Biochemist: What surface of the target does this binder cover?

Structural biologist: A patch of strands and adjoining loops on the S1 motif domain of Bordetella petrii polyribonucleotide nucleotidyltransferase, where greasy side chains sit among charged ones. Every structure and binding outcome here is a prediction, with no measurement behind it.

Biochemist: The target's sequence is GQVYDGSVLRLLDFGAIVQVLPGRDGLLHISEIANYRIANINDVLKVGQQVRVKVIEADDKGRLRLSVK

The starting design, a 79-residue minibinder, is NPNEGDRSPAAVERRFRRVARVVRRRVRRDVAKGPFTHAAFLRVIALIRRRLPPSDARRFRVRFEWLIIEVAEEARAAR

Here is the predicted structure of the unmutated complex.
Amino acid sequence: GQVYDGSVLRLLDFGAIVQVLPGRDGLLHISEIANYRIANINDVLKVGQQVRVKVIEADDKGRLRLSVK
Amino acid sequence: NPNEGDRSPAAVERRFRRVARVVRRRVRRDVAKGPFTHAAFLRVIALIRRRLPPSDARRFRVRFEWLIIEVAEEARAAR
Repeated sequence: GQVYDGSVLRLLDFGAIVQVLPGRDGLLHISEIANYRIANINDVLKVGQQVRVKVIEADDKGRLRLSVK
Repeated sequence: NPNEGDRSPAAVERRFRRVARVVRRRVRRDVAKGPFTHAAFLRVIALIRRRLPPSDARRFRVRFEWLIIEVAEEARAAR
């Protein structure tokens, strides 16, 4: 996977939706953020935050699975 | 059934669609009860893994993750 500076669009209980390019979003799953238990995603990410992410998988529609690791 | 044990793309896609129907039903049911939590997400992932060979579950991981997101958001908006 290629690395992008993505922008957090939305927070979910299990991760964040991050835009890596216009019209191209990925899921940053909570397990891909840290090696420790995160009690609340809002403690580690905010909507609008820039995050450096790696694309680790894609589906047939180009939807992405991301990691900060 | 030609899609049982068959590794052709069409047969694999049919297995995906069959499991996808179960996933949609389960996610909608969970959202009707309250917020769609990380624990609920993990239980749906486990449901998928029980119904598919590991290779299929891995192949469709992103598709199922996004299906869960989309169905949960759709169901919440309909409440």

The first round changes the binder with H38P. Tighter or looser?

Structural biologist: Looser, by prediction. H38, in the binder's second helix, makes a backbone hydrogen bond to the target's D13 and rests against D13, F14 and I30. With proline, the binder cannot be placed reliably. Proline lacks a backbone NH and constrains the chain, either of which might disturb that bond.

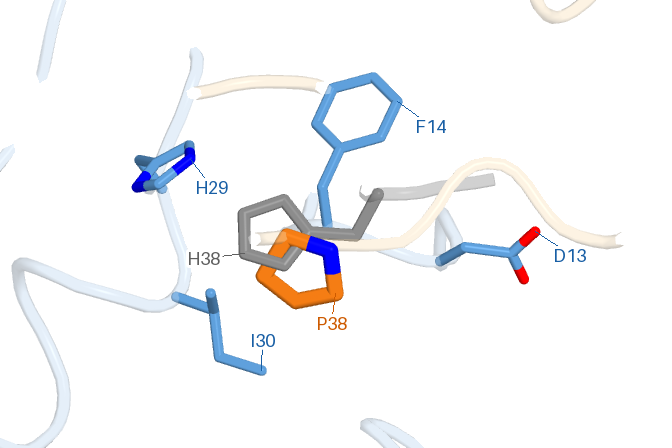
H38P near the target's D13, F14, H29 and I30, with the old side chain gray, the new one orange and target residues blue. Only one of the repeated predictions is pictured each time, with dashes for its possible hydrogen bonds; the description keeps to bonds found in a majority of the models.

Biochemist: Does R61E, in the third helix, help or hurt?

Structural biologist: It is predicted to hurt. The binder's R61 forms a salt bridge with the target's E57 and lies against the target's R65, despite their like charges. Glutamate might suit that arginine, but would face another acid in E57. No dependable docking emerges.

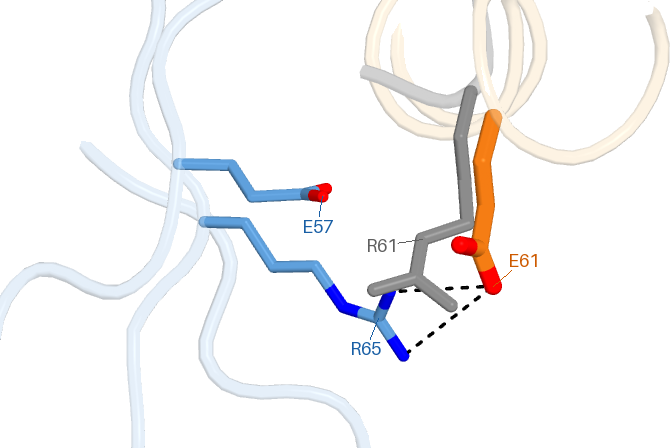
R61E beside the target's E57 and R65.

Biochemist: Which way does R61A shift affinity?

Structural biologist: Downward, the prediction says. Alanine removes any repulsion from the target's R65, but has neither the charge to pair with E57 nor the reach to lie along R65. The binding mode becomes uncertain, suggesting that arginine gives more than it costs.

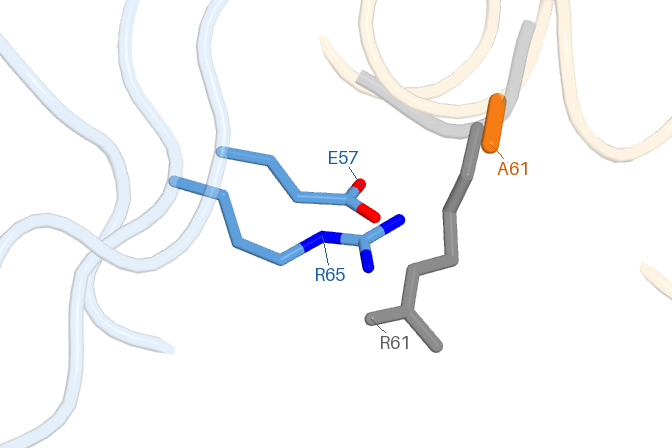
R61A with the target's E57 and R65.

Biochemist: Tighter or looser after F41Y and I69L together?

Structural biologist: Looser in the model. The binder's F41, in the second helix, touches the target's F14 and H29, while I69, in the third, meets L12, F14 and L27. An added hydroxyl and a shifted branch seem modest, yet the complex loses its definition. I can't assign that to either change alone.

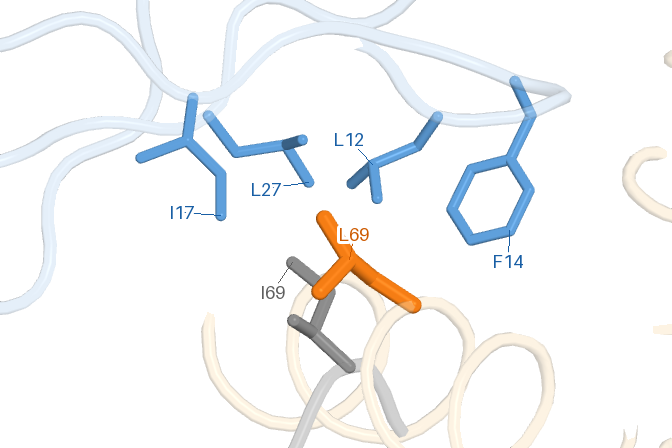
I69L among the target's L12, F14, I17 and L27.

Biochemist: Does V62L help or hurt?

Structural biologist: It hurts predicted binding. V62, in the binder's third helix, fits against the target's E57, A58 and D59. Leucine may be too long for that spot, though there is no trustworthy arrangement in which to check.

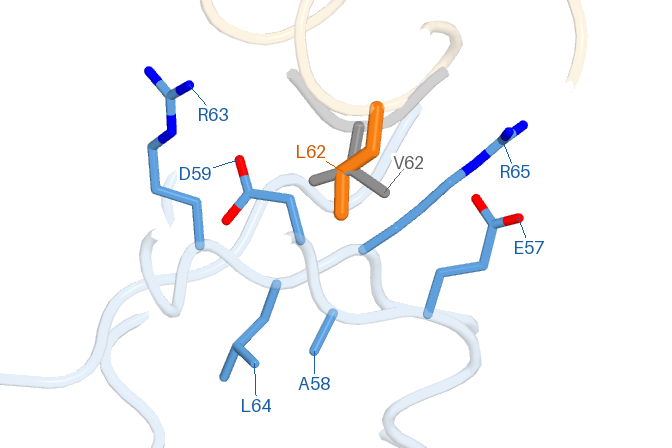
V62L near the target's E57, A58, D59, R63, L64 and R65.

Biochemist: Where does affinity go with F41M plus R61M?

Structural biologist: It likely drops. The binder gives up both the ring that meets the target's F14 and H29 and the charge that pairs with E57. Its placement becomes doubtful, and either flexible, neutral methionine could be responsible.

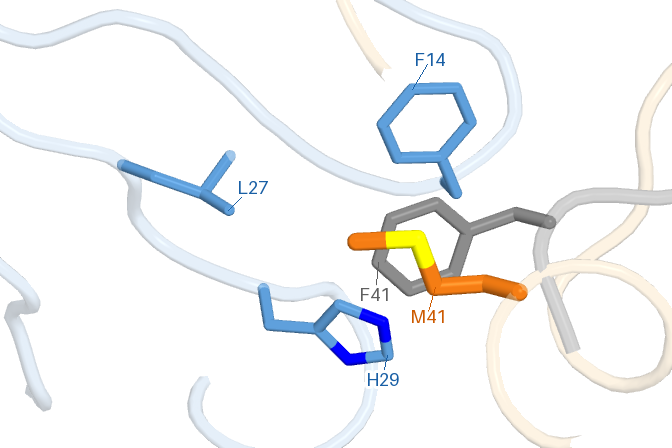
F41M beside the target's F14, L27 and H29.

Biochemist: Tighter or looser with H38Y?

Structural biologist: Predicted looser. Tyrosine puts a larger ring where the binder's histidine nestles against the target's D13, F14 and I30. Crowding is plausible, but the docking is too uncertain to show it.

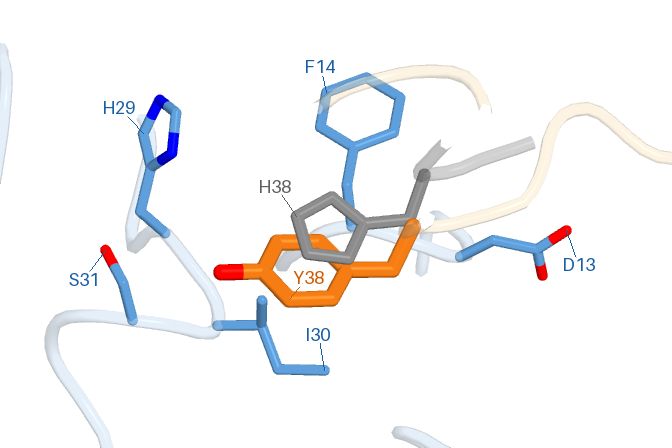
H38Y near the target's D13, F14, H29, I30 and S31.

Biochemist: Does E73N help or hurt?

Structural biologist: It is expected to hurt. E73, in the binder's third helix, forms a salt bridge with the target's R10. Asparagine is shorter and neutral, and the binder no longer settles convincingly, so that charge pair probably helps hold it.

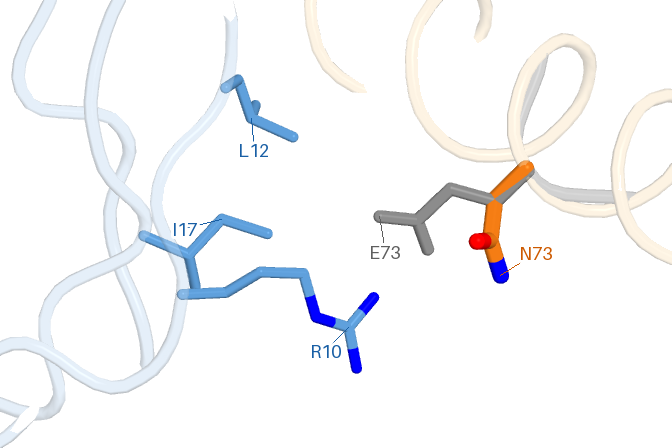
E73N, laid onto the earlier design's pose, with the target's R10, L12 and I17.

Biochemist: Which direction does R76A move affinity?

Structural biologist: Upward, by prediction, so this becomes the working design in place of the starting sequence. Position 76, in the binder's third helix, has no lasting contact with the target as either residue, so contacts don't explain the gain. Alanine's liking for helices may contribute.

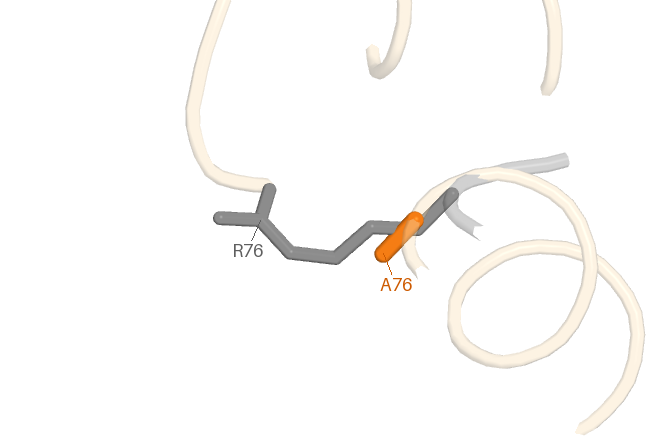
R76A, with no target residue close enough to be drawn.

Biochemist: On that background, is R61K tighter or looser?

Structural biologist: Looser, as computed, and we keep arginine. In this working design, the binder's R61 lies against the target's R65 without a steady bridge to E57. Lysine keeps the R65 contact and does make the bridge, so the contacts don't account for the loss.

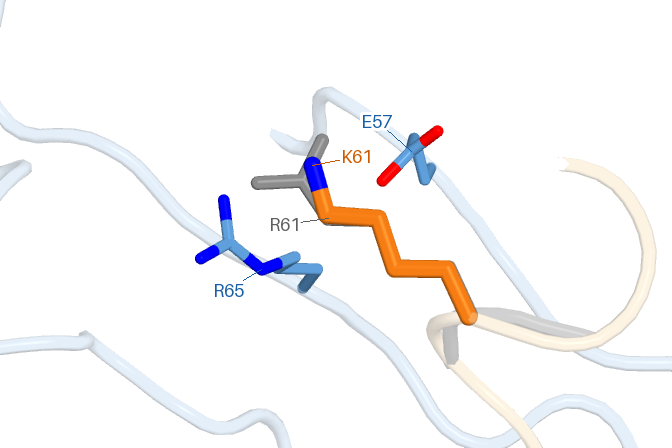
R61K beside the target's E57 and R65.

Biochemist: Does E65Q on the binder help or hurt?

Structural biologist: It hurts badly in the prediction. The binder's E65, in the third helix, leans on the target's L27 and R65 and forms a salt bridge with the latter. Glutamine is nearly the same shape, yet leaves no credible binding mode. That points to the negative charge, which may also make the binder's R61 tolerable so near the target's R65.

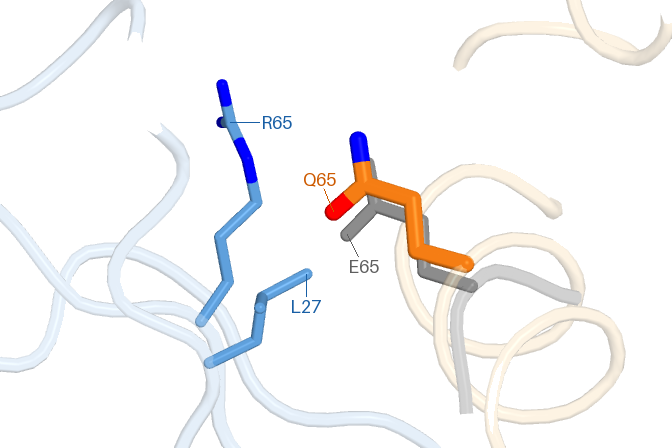
E65Q with the target's L27 and R65.

Biochemist: Which way does H38N take affinity?

Structural biologist: It likely rises, and N38 joins A76 in the working design. Asparagine keeps the backbone hydrogen bond to the target's D13 and the contact with F14. It no longer nestles against D13 and I30, but adds a hydrogen bond to H29. Elsewhere, the binder's W66 loses touch with the target's L27. I infer that a compact polar group able to bond with H29 suits this site better than proline or a ring.

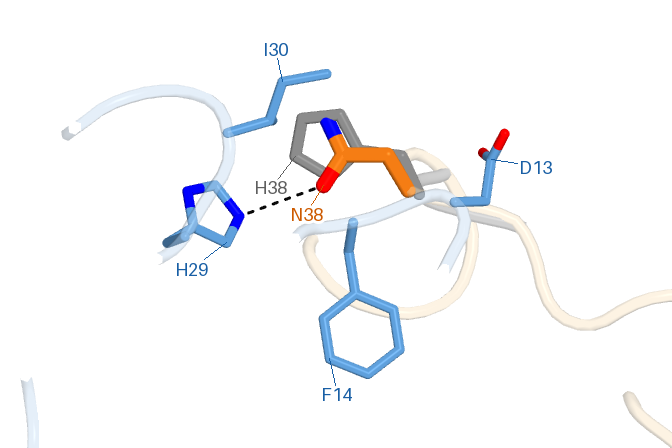
H38N among the target's D13, F14, H29 and I30.

Biochemist: Tighter or looser after N38I with F41I?

Structural biologist: Much looser, by prediction. Isoleucine's side chain cannot make the binder's hydrogen bond from position 38 to the target's H29, and at 41 it removes the ring touching F14 and H29. No reliable complex remains, and the two effects can't be separated.

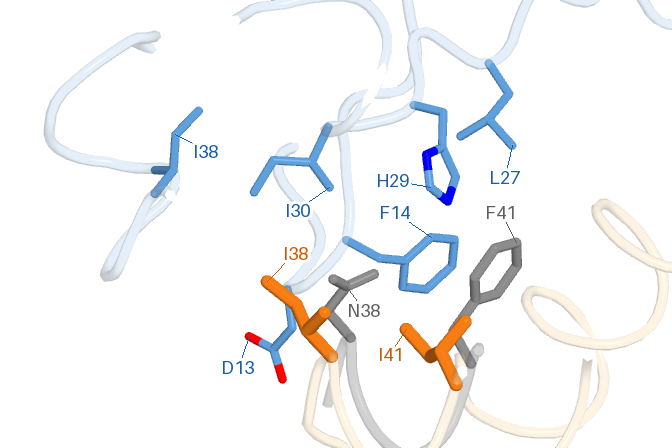
N38I and F41I near the target's D13, F14, L27, H29, I30 and I38.

Biochemist: Do V22A and F36M together help or hurt?

Structural biologist: They help predicted binding, and both enter the working design. Position 22, in the binder's first helix, makes no sustained target contact before or after. At 36, in a loop, methionine lies against the target's F14 as phenylalanine does, while the binder's I69 loses contact with L12. A flexible chain might adapt better to F14, but the contacts show no clear cause, and neither change can take sole credit.

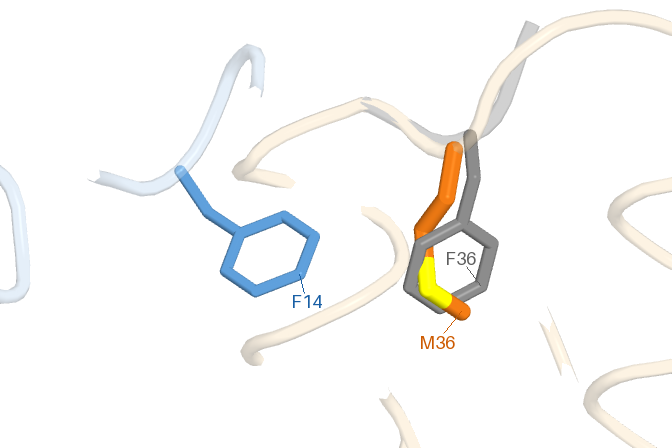
F36M beside the target's F14.

Biochemist: What direction do you expect for affinity with W66F?

Structural biologist: Downward in the model, so tryptophan stays. The binder's W66, in the third helix, spans the target's I17, D25, G26 and R63 and hydrogen-bonds to the backbone of L64. Phenylalanine keeps I17, G26 and R63 and picks up L27, but loses D25 and, lacking a ring NH, the hydrogen bond. Nearby, the binder's V62 gains the target's R63, and I69 trades I17 for L12. Those adjustments apparently don't make up for the larger ring and its bond.

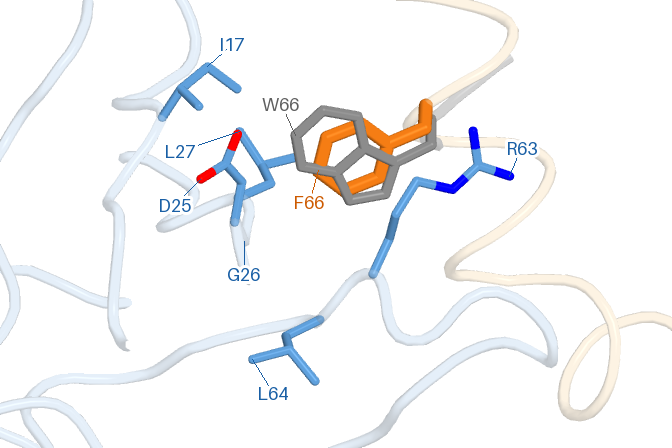
W66F among the target's I17, D25, G26, L27, R63 and L64.

Biochemist: What about R61K in the present working design, tighter or looser?

Structural biologist: Again predicted looser. This time both arginine and lysine bridge to the target's E57 and lie against its R65. The variant even adds contacts: the binder's R63 pairs with the target's D60, its E65 rests on the target's R65, and its W66 regains L27. None of that explains the decline. Perhaps arginine's flat guanidinium group sits better against another arginine; positive charge alone seems insufficient.

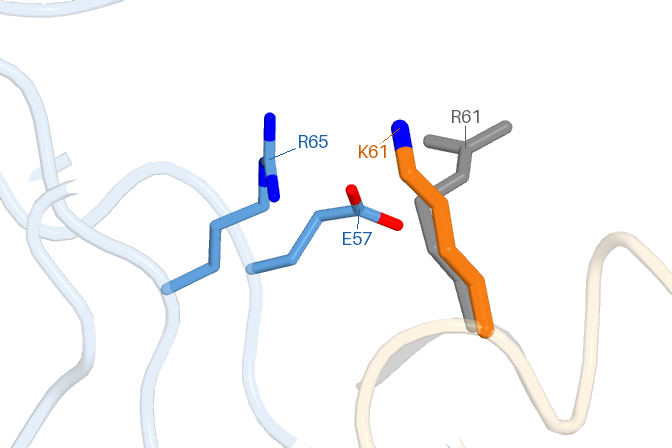
R61K with the target's E57 and R65.

Biochemist: Does I69G help or hurt?

Structural biologist: It is predicted to hurt a great deal. The binder's I69 now covers a hydrophobic cluster of the target's F14, I17 and L27. Glycine removes that cover and tends to weaken helices, and either effect could explain why the docking becomes unreliable.

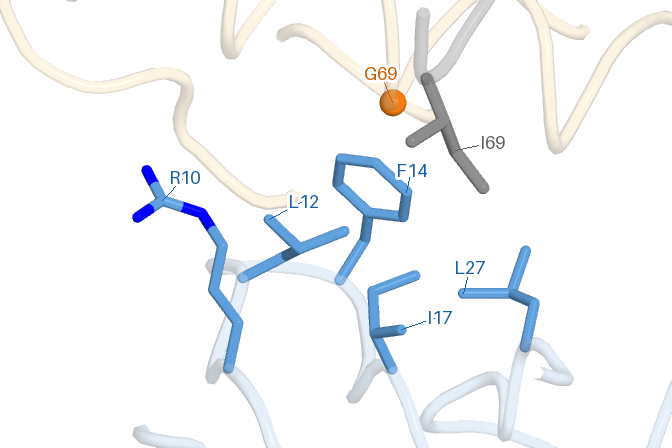
I69G near the target's R10, L12, F14, I17 and L27.

Biochemist: So which design comes out best overall?

Structural biologist: The one carrying V22A, F36M, H38N and R76A. It is predicted to bind far better than the start, with a well-defined modelled interface.

Its sequence is NPNEGDRSPAAVERRFRRVARAVRRRVRRDVAKGPMTNAAFLRVIALIRRRLPPSDARRFRVRFEWLIIEVAEEAAAAR

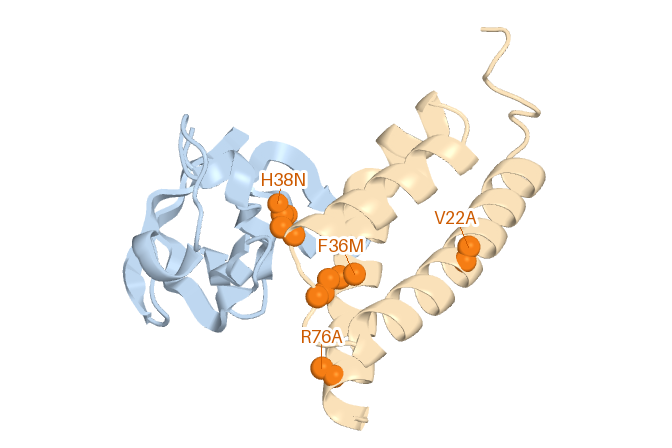
The whole final complex, with the target pale blue, the binder pale orange and side chains that differ from the start as orange spheres.

Biochemist: What does this target want from a binder?

Structural biologist: The predictions favor hydrophobic cover for the target's F14, supplied by the binder's M36, F41 and I69, with I69 also reaching I17 and L27. They favor a small polar residue at binder position 38 to hydrogen-bond with the target's D13 and H29, a compact valine at 62, and tryptophan at 66 for broad contact and a bond to the target's L64 backbone.

Around these, they favor matched charges: the binder's E65 with the target's R65, E73 with the target's R10, and arginine specifically at 61 with the target's E57. The binder's E70 also pairs with the target's R63, though no round tests it. Away from the interface, the best design has alanine at 76 and 22, the latter assessed only alongside M36.

They disfavor neutralizing the binder's E65 or stripping its I69 to glycine most strongly among single changes. Also avoid proline or tyrosine at 38, leucine at 62, phenylalanine at 66 and asparagine at 73. Keeping F41 is prudent, although every replacement comes paired with another change.